The starting design is a 91-residue minibinder that lays its first and third helices against a Crp/Fnr family transcriptional regulator from Acidobacteriaceae, possibly just one domain of that protein.

Target sequence: MKNPAQTAFDPEAYLATAGVGRKIVRFMEGHVLFSQGSRCDSIFYLQQGRAKLTVVSAAGKEATITIFTAGDFIGDACIAAVAGPHPATATAVTACIALEVEREEMIRVLHEQSAFSDLFIAALLIRSMRTQADLMRAGGVLVIPGLGFPGS

Starting binder: MIEVDEDEKFRLEILIERLQQYIRLAYEIVKRVPVPNPGSRELLEELGELLDQVAEIFRLFDDGDFERVYELLDELIDGLAYLAEFRRRRR

The two are predicted to dock like this:
Amino acid sequence: MKNPAQTAFDPEAYLATAGVGRKIVRFMEGHVLFSQGSRCDSIFYLQQGRAKLTVVSAAGKEATITIFTAGDFIGDACIAAVAGPHPATATAVTACIALEVEREEMIRVLHEQSAFSDLFIAALLIRSMRTQADLMRAGGVLVIPGLGFPGS
Amino acid sequence: MIEVDEDEKFRLEILIERLQQYIRLAYEIVKRVPVPNPGSRELLEELGELLDQVAEIFRLFDDGDFERVYELLDELIDGLAYLAEFRRRRR
């Protein structure tokens, strides 16, 4: 008889379900998930819909820097060792369904489950490359190639 | 020395800041994970080198040496692509 405690952690199942320290939330189109400068308590994993990330400089210049789709993490700055205010505003572009993970639970699962931390680190690296491609390719206009899963 | 207009400086600063944030976060995660992983020490070293590169890019940006900023950004992106591809293959 196999020991049930030997069952491997499944990051995709974790991200699909509510649990202690995480809950499924719904946002209407246009809802602000969090504002630049606000306190950082949770990270969101987008299950359905689209959202955008915008930043406003001290001089008042505004840019949309990221478009999120299903499978993206939103608000990842919250899990830094010294959590500061959100550096950008996240807004629902369509109706969204997301898993809201409390900062402490996110830190716990990243610390305890290497399969999850591997998945998350890969997501960060991929997003960094997509951000570079958008900024360099457009010459100052953000083009999000990942959103270019045309009609998928 | 190349000239960069204000819109390009703004976008470049955002790019450098976002890259630093992603790399720093990855570094902190790897550093905090206690589970022994043969590749974790190596990954931590690689991410640390990328953070050093970003710090140099910021210094060059502050100095207005944008030609060097673009050169080092290309090198940084190559390093990120290598790490992202290497981790994807672990499946």
């Amino acid at each position: 008889m196999k020991n049930p405690a030997q069952t491997a952690f499944d990051p995709e199942a974790y991200l699909a379900t509510a649990g202690v320290g995480r809950k499924i939330v719904r946002f209407m189109e246009g809802h602000v998930l969090f504002s630049q400068g606000s306190r950082c308590d949770s990270i969101f994993y987008l299950q359905q819909g689209r959202a955008k990330l915008t930043v406003v400089s001290a001089a008042g210049k505004e840019a949309t820097i990221t478009i999120f789709t299903a499978g993206d993490f939103i608000g990842d700055a919250c899990i830094a060792a010294v959590a500061g205010p959100h550096p950008a505003t996240a807004t629902a572009v369509t109706a969204c369904i997301a898993l809201e993970v409390e900062r402490e639970e996110m830190i716990r699962v990243l610390h305890e489950q290497s399969a999850f931390s591997d998945l998350f680190i890969a997501a960060l690296l991929i997003r960094s490359m997509r951000t570079q491609a958008d900024l360099m390719r457009a010459g100052g206009v953000l083009v999000i190639p990942g959103l270019g899963f045309p009609g998928s | 020395m190349i000239e960069v207009d204000e819109d390009e400086k703004f976008r470049l600063e955002i790019l450098i800041e976002r890259l630093q944030q992603y790399i720093r976060l990855a570094y902190e995660i790897v550093k905090r994970v206690p589970v022994p992983n043969p590749g974790s020490r190596e990954l931590l070293e690689e991410l640390g080198e990328l953070l050093d590169q970003v710090a140099e890019i910021f210094r060059l940006f502050d100095d207005g040496d944008f030609e060097r900023v673009y050169e080092l950004l290309d090198e940084l992106i190559d390093g990120l692509a290598y790490l992202a591809e290497f981790r994807r293959r672990r499946r």

Helix 1 runs from the target's strand residues V55, K61 and I65 to a hydrophobic patch around its I79, L110, F120 and I121. Helix 3 lies along the target helix bearing D118, L125, S128 and Q132. All structures and binding changes here are computed, and none has been checked by measurement. Each round edits the binder that leads so far, called the incumbent.

Round 1 is F10→M + R18→H, and predicted binding deteriorates sharply. In the incumbent, F10 rests against target S57, K61 and A63, while R18 touches target I65. The variant has no reliable pose, so its contacts are unknown. Trading a flat ring for flexible methionine may be costly, but the two edits cannot be separated.

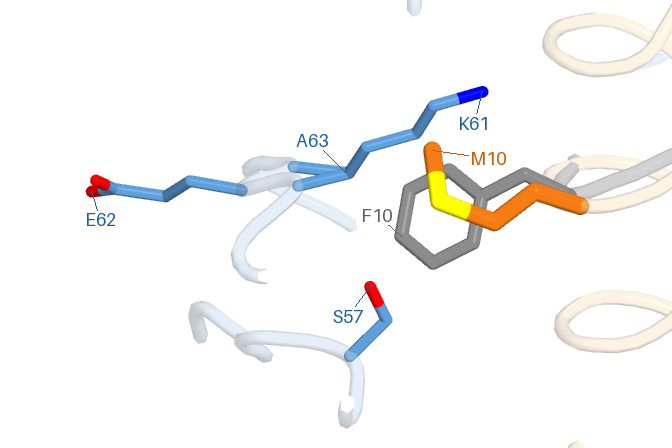
F10→M laid onto the earlier pose near target S57, K61, E62 and A63, with the old side chain gray, the new one orange and target residues blue. Throughout, dashed lines are the polar contacts of just the one model drawn; a bond that most other predictions lack is treated as absent in the text.

In round 2, the L25→T variant shows better predicted binding. Leucine touches target D76, I79, F120 and L124; threonine keeps I79 and L124 and picks up A80. A smaller, partly polar side chain plausibly fits better where a hydrophobic patch borders an aspartate. T25 is carried forward.

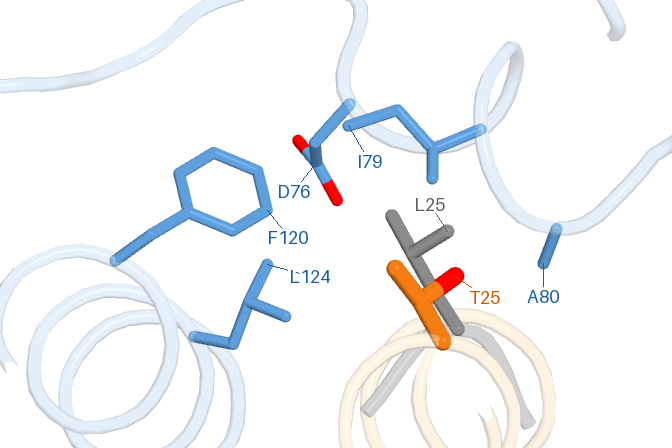
L25→T among target D76, I79, A80, F120 and L124.

Round 3 puts R18→Q + Y22→D + I29→V on the binder, and computed binding is about flat against the incumbent. Q18 still touches target I65, and V29 keeps target L110, F120 and I121. Y22 lies against target D76, R127 and S128, whereas D22 forms a salt bridge with R127 and a hydrogen bond to S128 but brings its negative charge near D76. Gains and losses may cancel, and the edits are not kept.

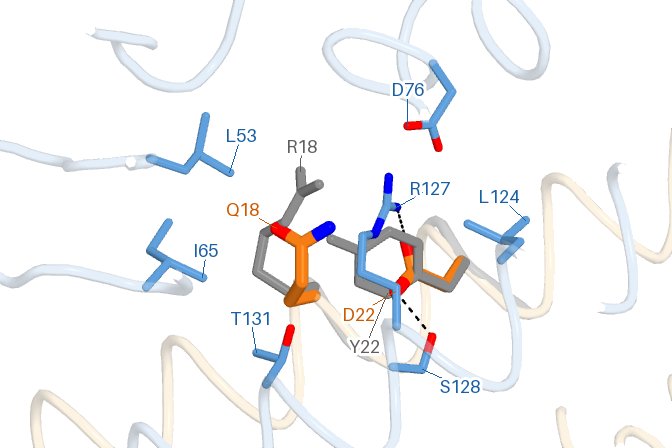
Y22→D and R18→Q with target I65, D76, R127 and S128.

What is modeled in round 4 is R18→F + I29→Y, and it appears to impair binding. F18 adds target L53 and P87 to the I65 contact. Y29, however, holds only target L110, losing F120 and I121. That makes the bulky, polar-tipped tyrosine the likelier culprit, though neither edit is tested alone.

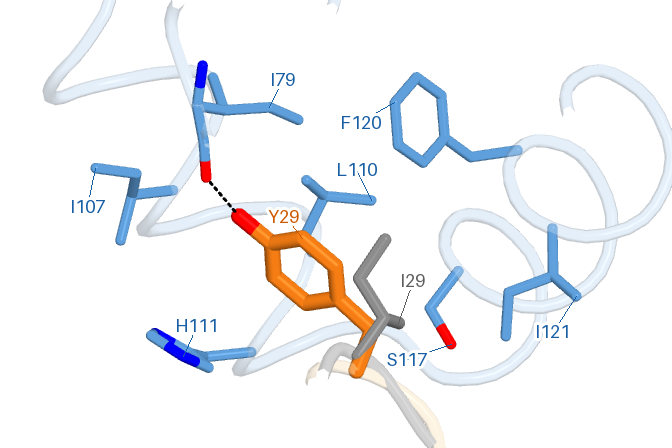
I29→Y beside target L110, F120 and I121.

If we introduce I14→L in round 5, the prediction is essentially steady binding. Isoleucine touches target V55 and I65, and leucine only V55. The site seems to tolerate either branching pattern, and the incumbent keeps I14.

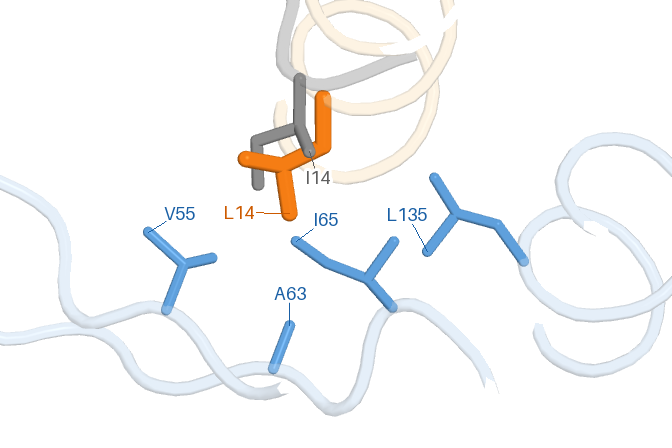
I14→L near target V55, A63, I65 and L135.

For round 6, D7→E + F10→R, predicted binding deteriorates severely. The incumbent uses D7 for a salt bridge with target K61 and sets the F10 ring beside that same lysine. No credible pose emerges for the variant. Glutamate preserves the charge at 7, so I suspect the arginine, which replaces a hydrophobic ring with a positive charge next to K61.

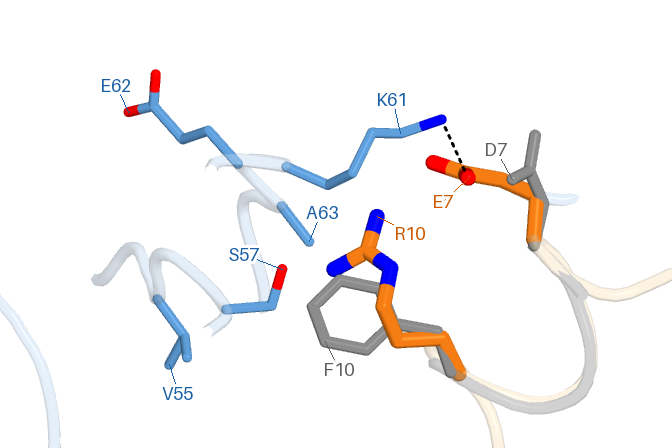
F10→R and D7→E near target S57, K61, E62 and A63.

The round 7 variant, T25→F + A81→L + A84→F, shows much poorer predicted binding. T25 sits against target I79, A80 and L124, while both alanines just graze target M129. All three side chains grow, and the model cannot place the binder with confidence. Crowding is a reasonable guess, though it cannot be pinned on one position.

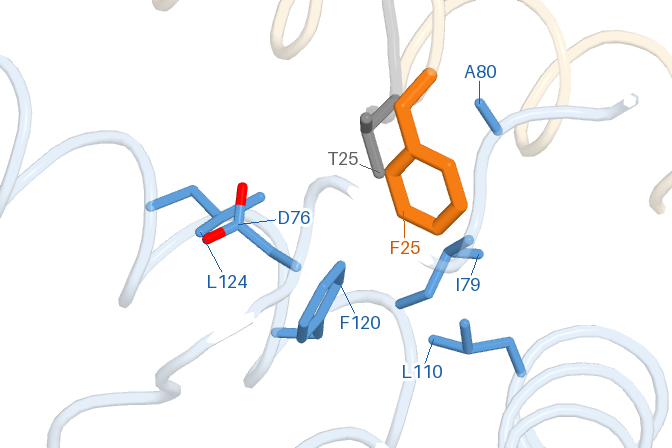
T25→F amid target D76, I79, A80, F120 and L124.

With L15→H + D74→V on the binder in round 8, computed binding is down. L15 contacts target T131, Q132 and L135, and histidine loses Q132. V74 reaches target I144, where the aspartate had no stable partner. Other contacts rearrange too, with binder V30 leaving target I121. A polar ring may suit position 15 less well than leucine does.

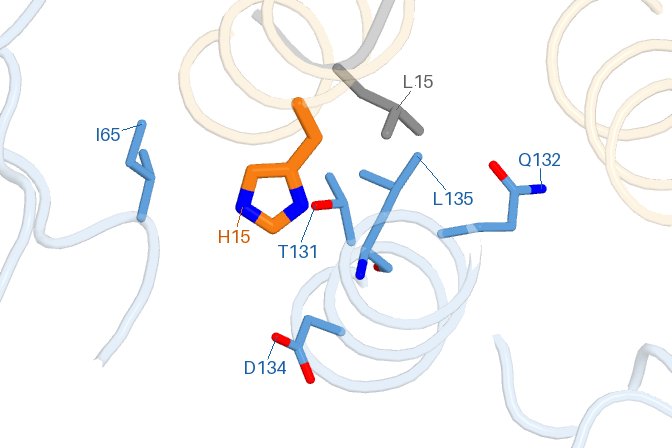
L15→H beside target T131, Q132 and L135.

Round 9 models I29→N, which appears to impair binding drastically. Isoleucine nestles among target L110, F120 and I121, while the asparagine variant finds no dependable pose. An amide there would probably shed water without gaining hydrogen bond partners. Together with the valine and tyrosine variants, this single edit suggests a site that wants a compact aliphatic group.

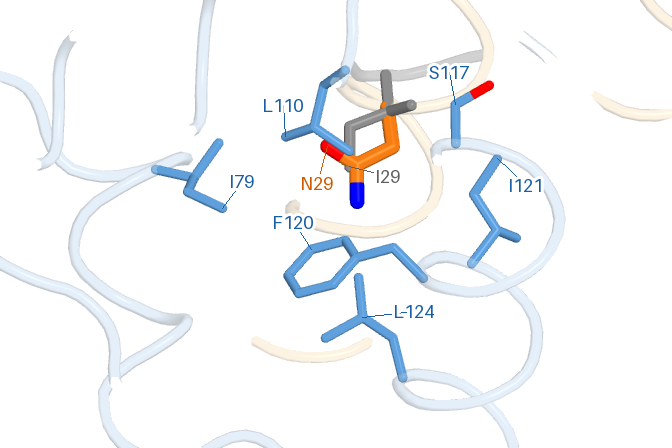
I29→N laid onto the earlier pose, near target L110, F120 and I121.

If we introduce E28→I + L80→I in round 10, we see tighter predicted binding. E28 has no lasting contact, but I28 reaches target A80. On helix 3, binder L80 touches target M129, whereas I80 meets L125 and S128. Binder R11 and Y70 also gain target L135 and M136, respectively. Added hydrophobic contact could explain the gain, with the credit shared. Both edits join the incumbent.

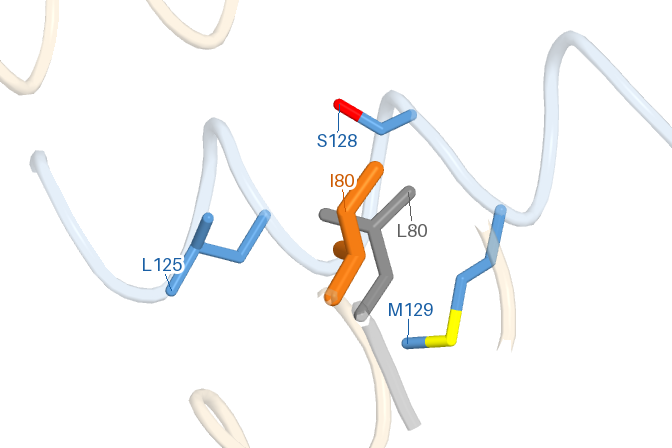
L80→I with target L125, S128 and M129.

For M1→G + D74→N + R91→Y in round 11, predicted binding deteriorates. Positions 1 and 74 make no persistent contact before or after, and Y91 loses the arginine's faint touch on target D118. Elsewhere, binder L15 lets go of target M136, and binder I80 of target S128. The contacts at the edited sites do not really explain the drop.

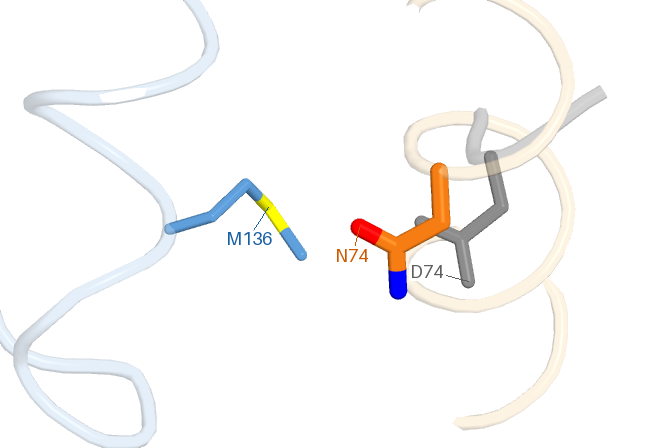
D74→N with target M136.

In round 12, the L15→I + A81→I variant shows far poorer computed binding. L15 spans target T131, Q132, L135 and M136, but I15 retains only Q132 and L135. I81 makes fuller contact with target M129 than alanine does, and the pose shifts. Either the altered branching at 15 or the added bulk at 81 might push the binder out of place.

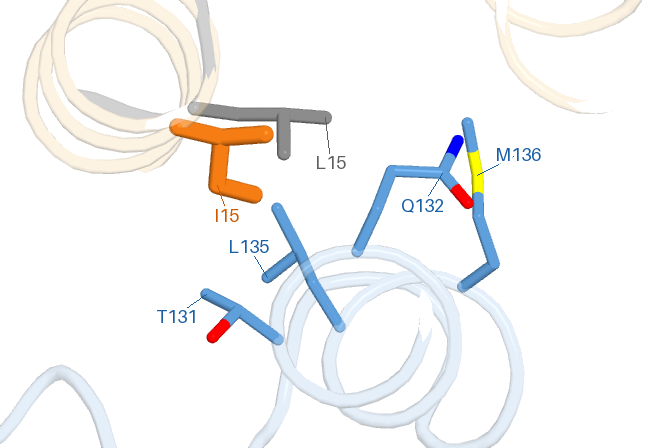
L15→I against target T131, Q132, L135 and M136.

Round 13 puts Y22→D on the binder alone, and predicted binding is down. The ring's contacts with target D76, R127 and S128 again give way to a salt bridge with R127, a hydrogen bond to S128 and a like charge near D76. The pose moves, bringing binder R18 close to the similarly positive target R127. The new polar bonds apparently do not cover these costs. Round 3 had Q18, which would avoid that second repulsion, but it differed at other positions too.

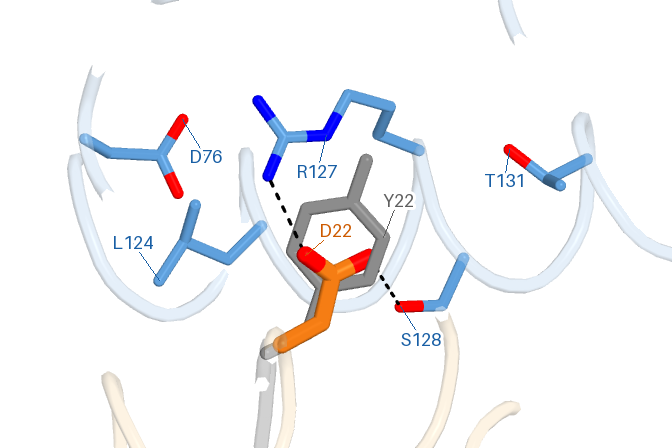
Y22→D among target D76, L124, R127, S128 and T131.

What is modeled in round 14 is R18→F + R32→L + A84→V, and it appears to enhance binding. F18 keeps target I65 and trades T131 for P87. R32 only skims target I79 and H111, while L32 makes a backbone hydrogen bond to H111. V84 turns alanine's marginal contacts into a fit against target L125, I126 and M129, and binder I80 gains M129 too. No edit is isolated, but F18 appearing in this gain supports suspecting Y29 in round 4. All three are carried forward.

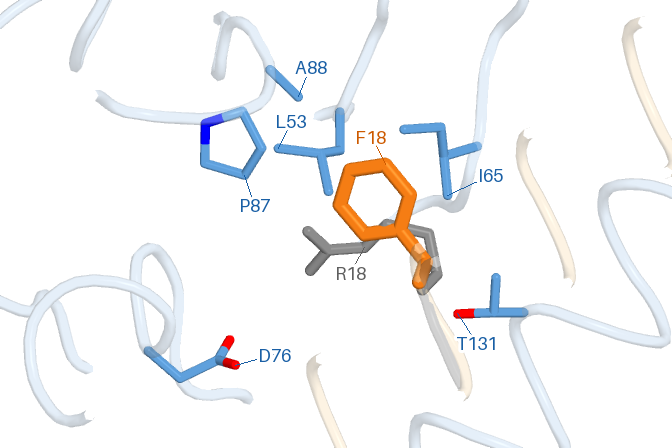
R18→F near target L53, I65, P87 and T131.

If we introduce N37→D + D52→R in round 15, we see roughly steady predicted binding. N37 brushes target S114 and D118, whereas D37 and both residues at 52 make no stable contact. Binder R11 gains target G139, but the edits themselves seem too peripheral to matter and are not kept.

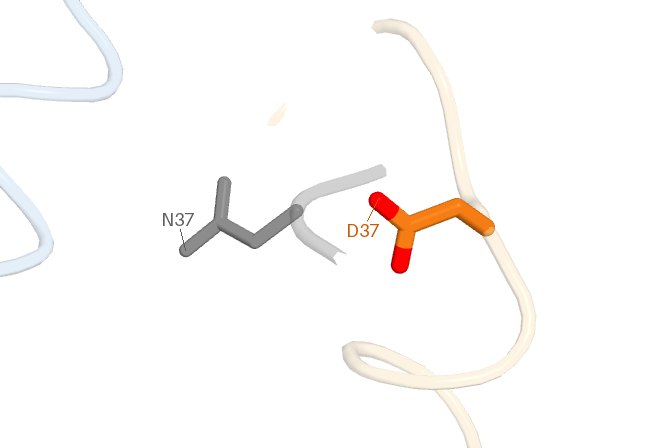
N37→D, with the old binder laid onto the new pose and no target residue close enough to draw.

The overall best is the round 14 design, carrying R18→F + L25→T + E28→I + R32→L + L80→I + A84→V. It has a confidently modeled interface and is predicted to bind far better than the start.

Final binder: MIEVDEDEKFRLEILIEFLQQYIRTAYIIVKLVPVPNPGSRELLEELGELLDQVAEIFRLFDDGDFERVYELLDELIDGIAYLVEFRRRRR

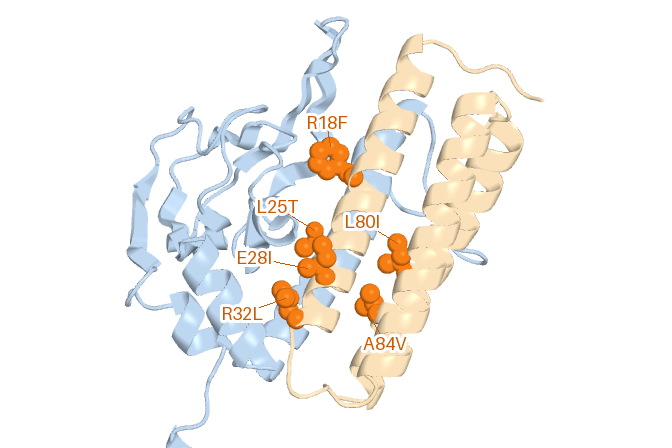
The whole final complex, with the target pale blue, the binder pale orange and side chains that differ from the start as orange spheres.

For this target, the predictions favor a mostly hydrophobic helix 1 with carefully sized side chains. The clearest preferences are a small threonine at binder position 25 beside target I79 and L124, a compact aliphatic at 29 against target L110, F120 and I121, and tyrosine over aspartate at 22. Combined edits also point to keeping F10 by target K61 and L15 by target L135, and to using F18 against target I65 and P87, with I28 and L32 further along. Position 14 accepts isoleucine or leucine. On helix 3, the favored design sets I80 and V84 against target L125 and M129, and retains the salt bridge from R87 to target D118.

The predictions argue against asparagine at binder position 29 and a negative charge at 22. Less certainly, they disfavor replacing the ring at 10, enlarging A81, or putting large aromatics at 25, 29 and 84.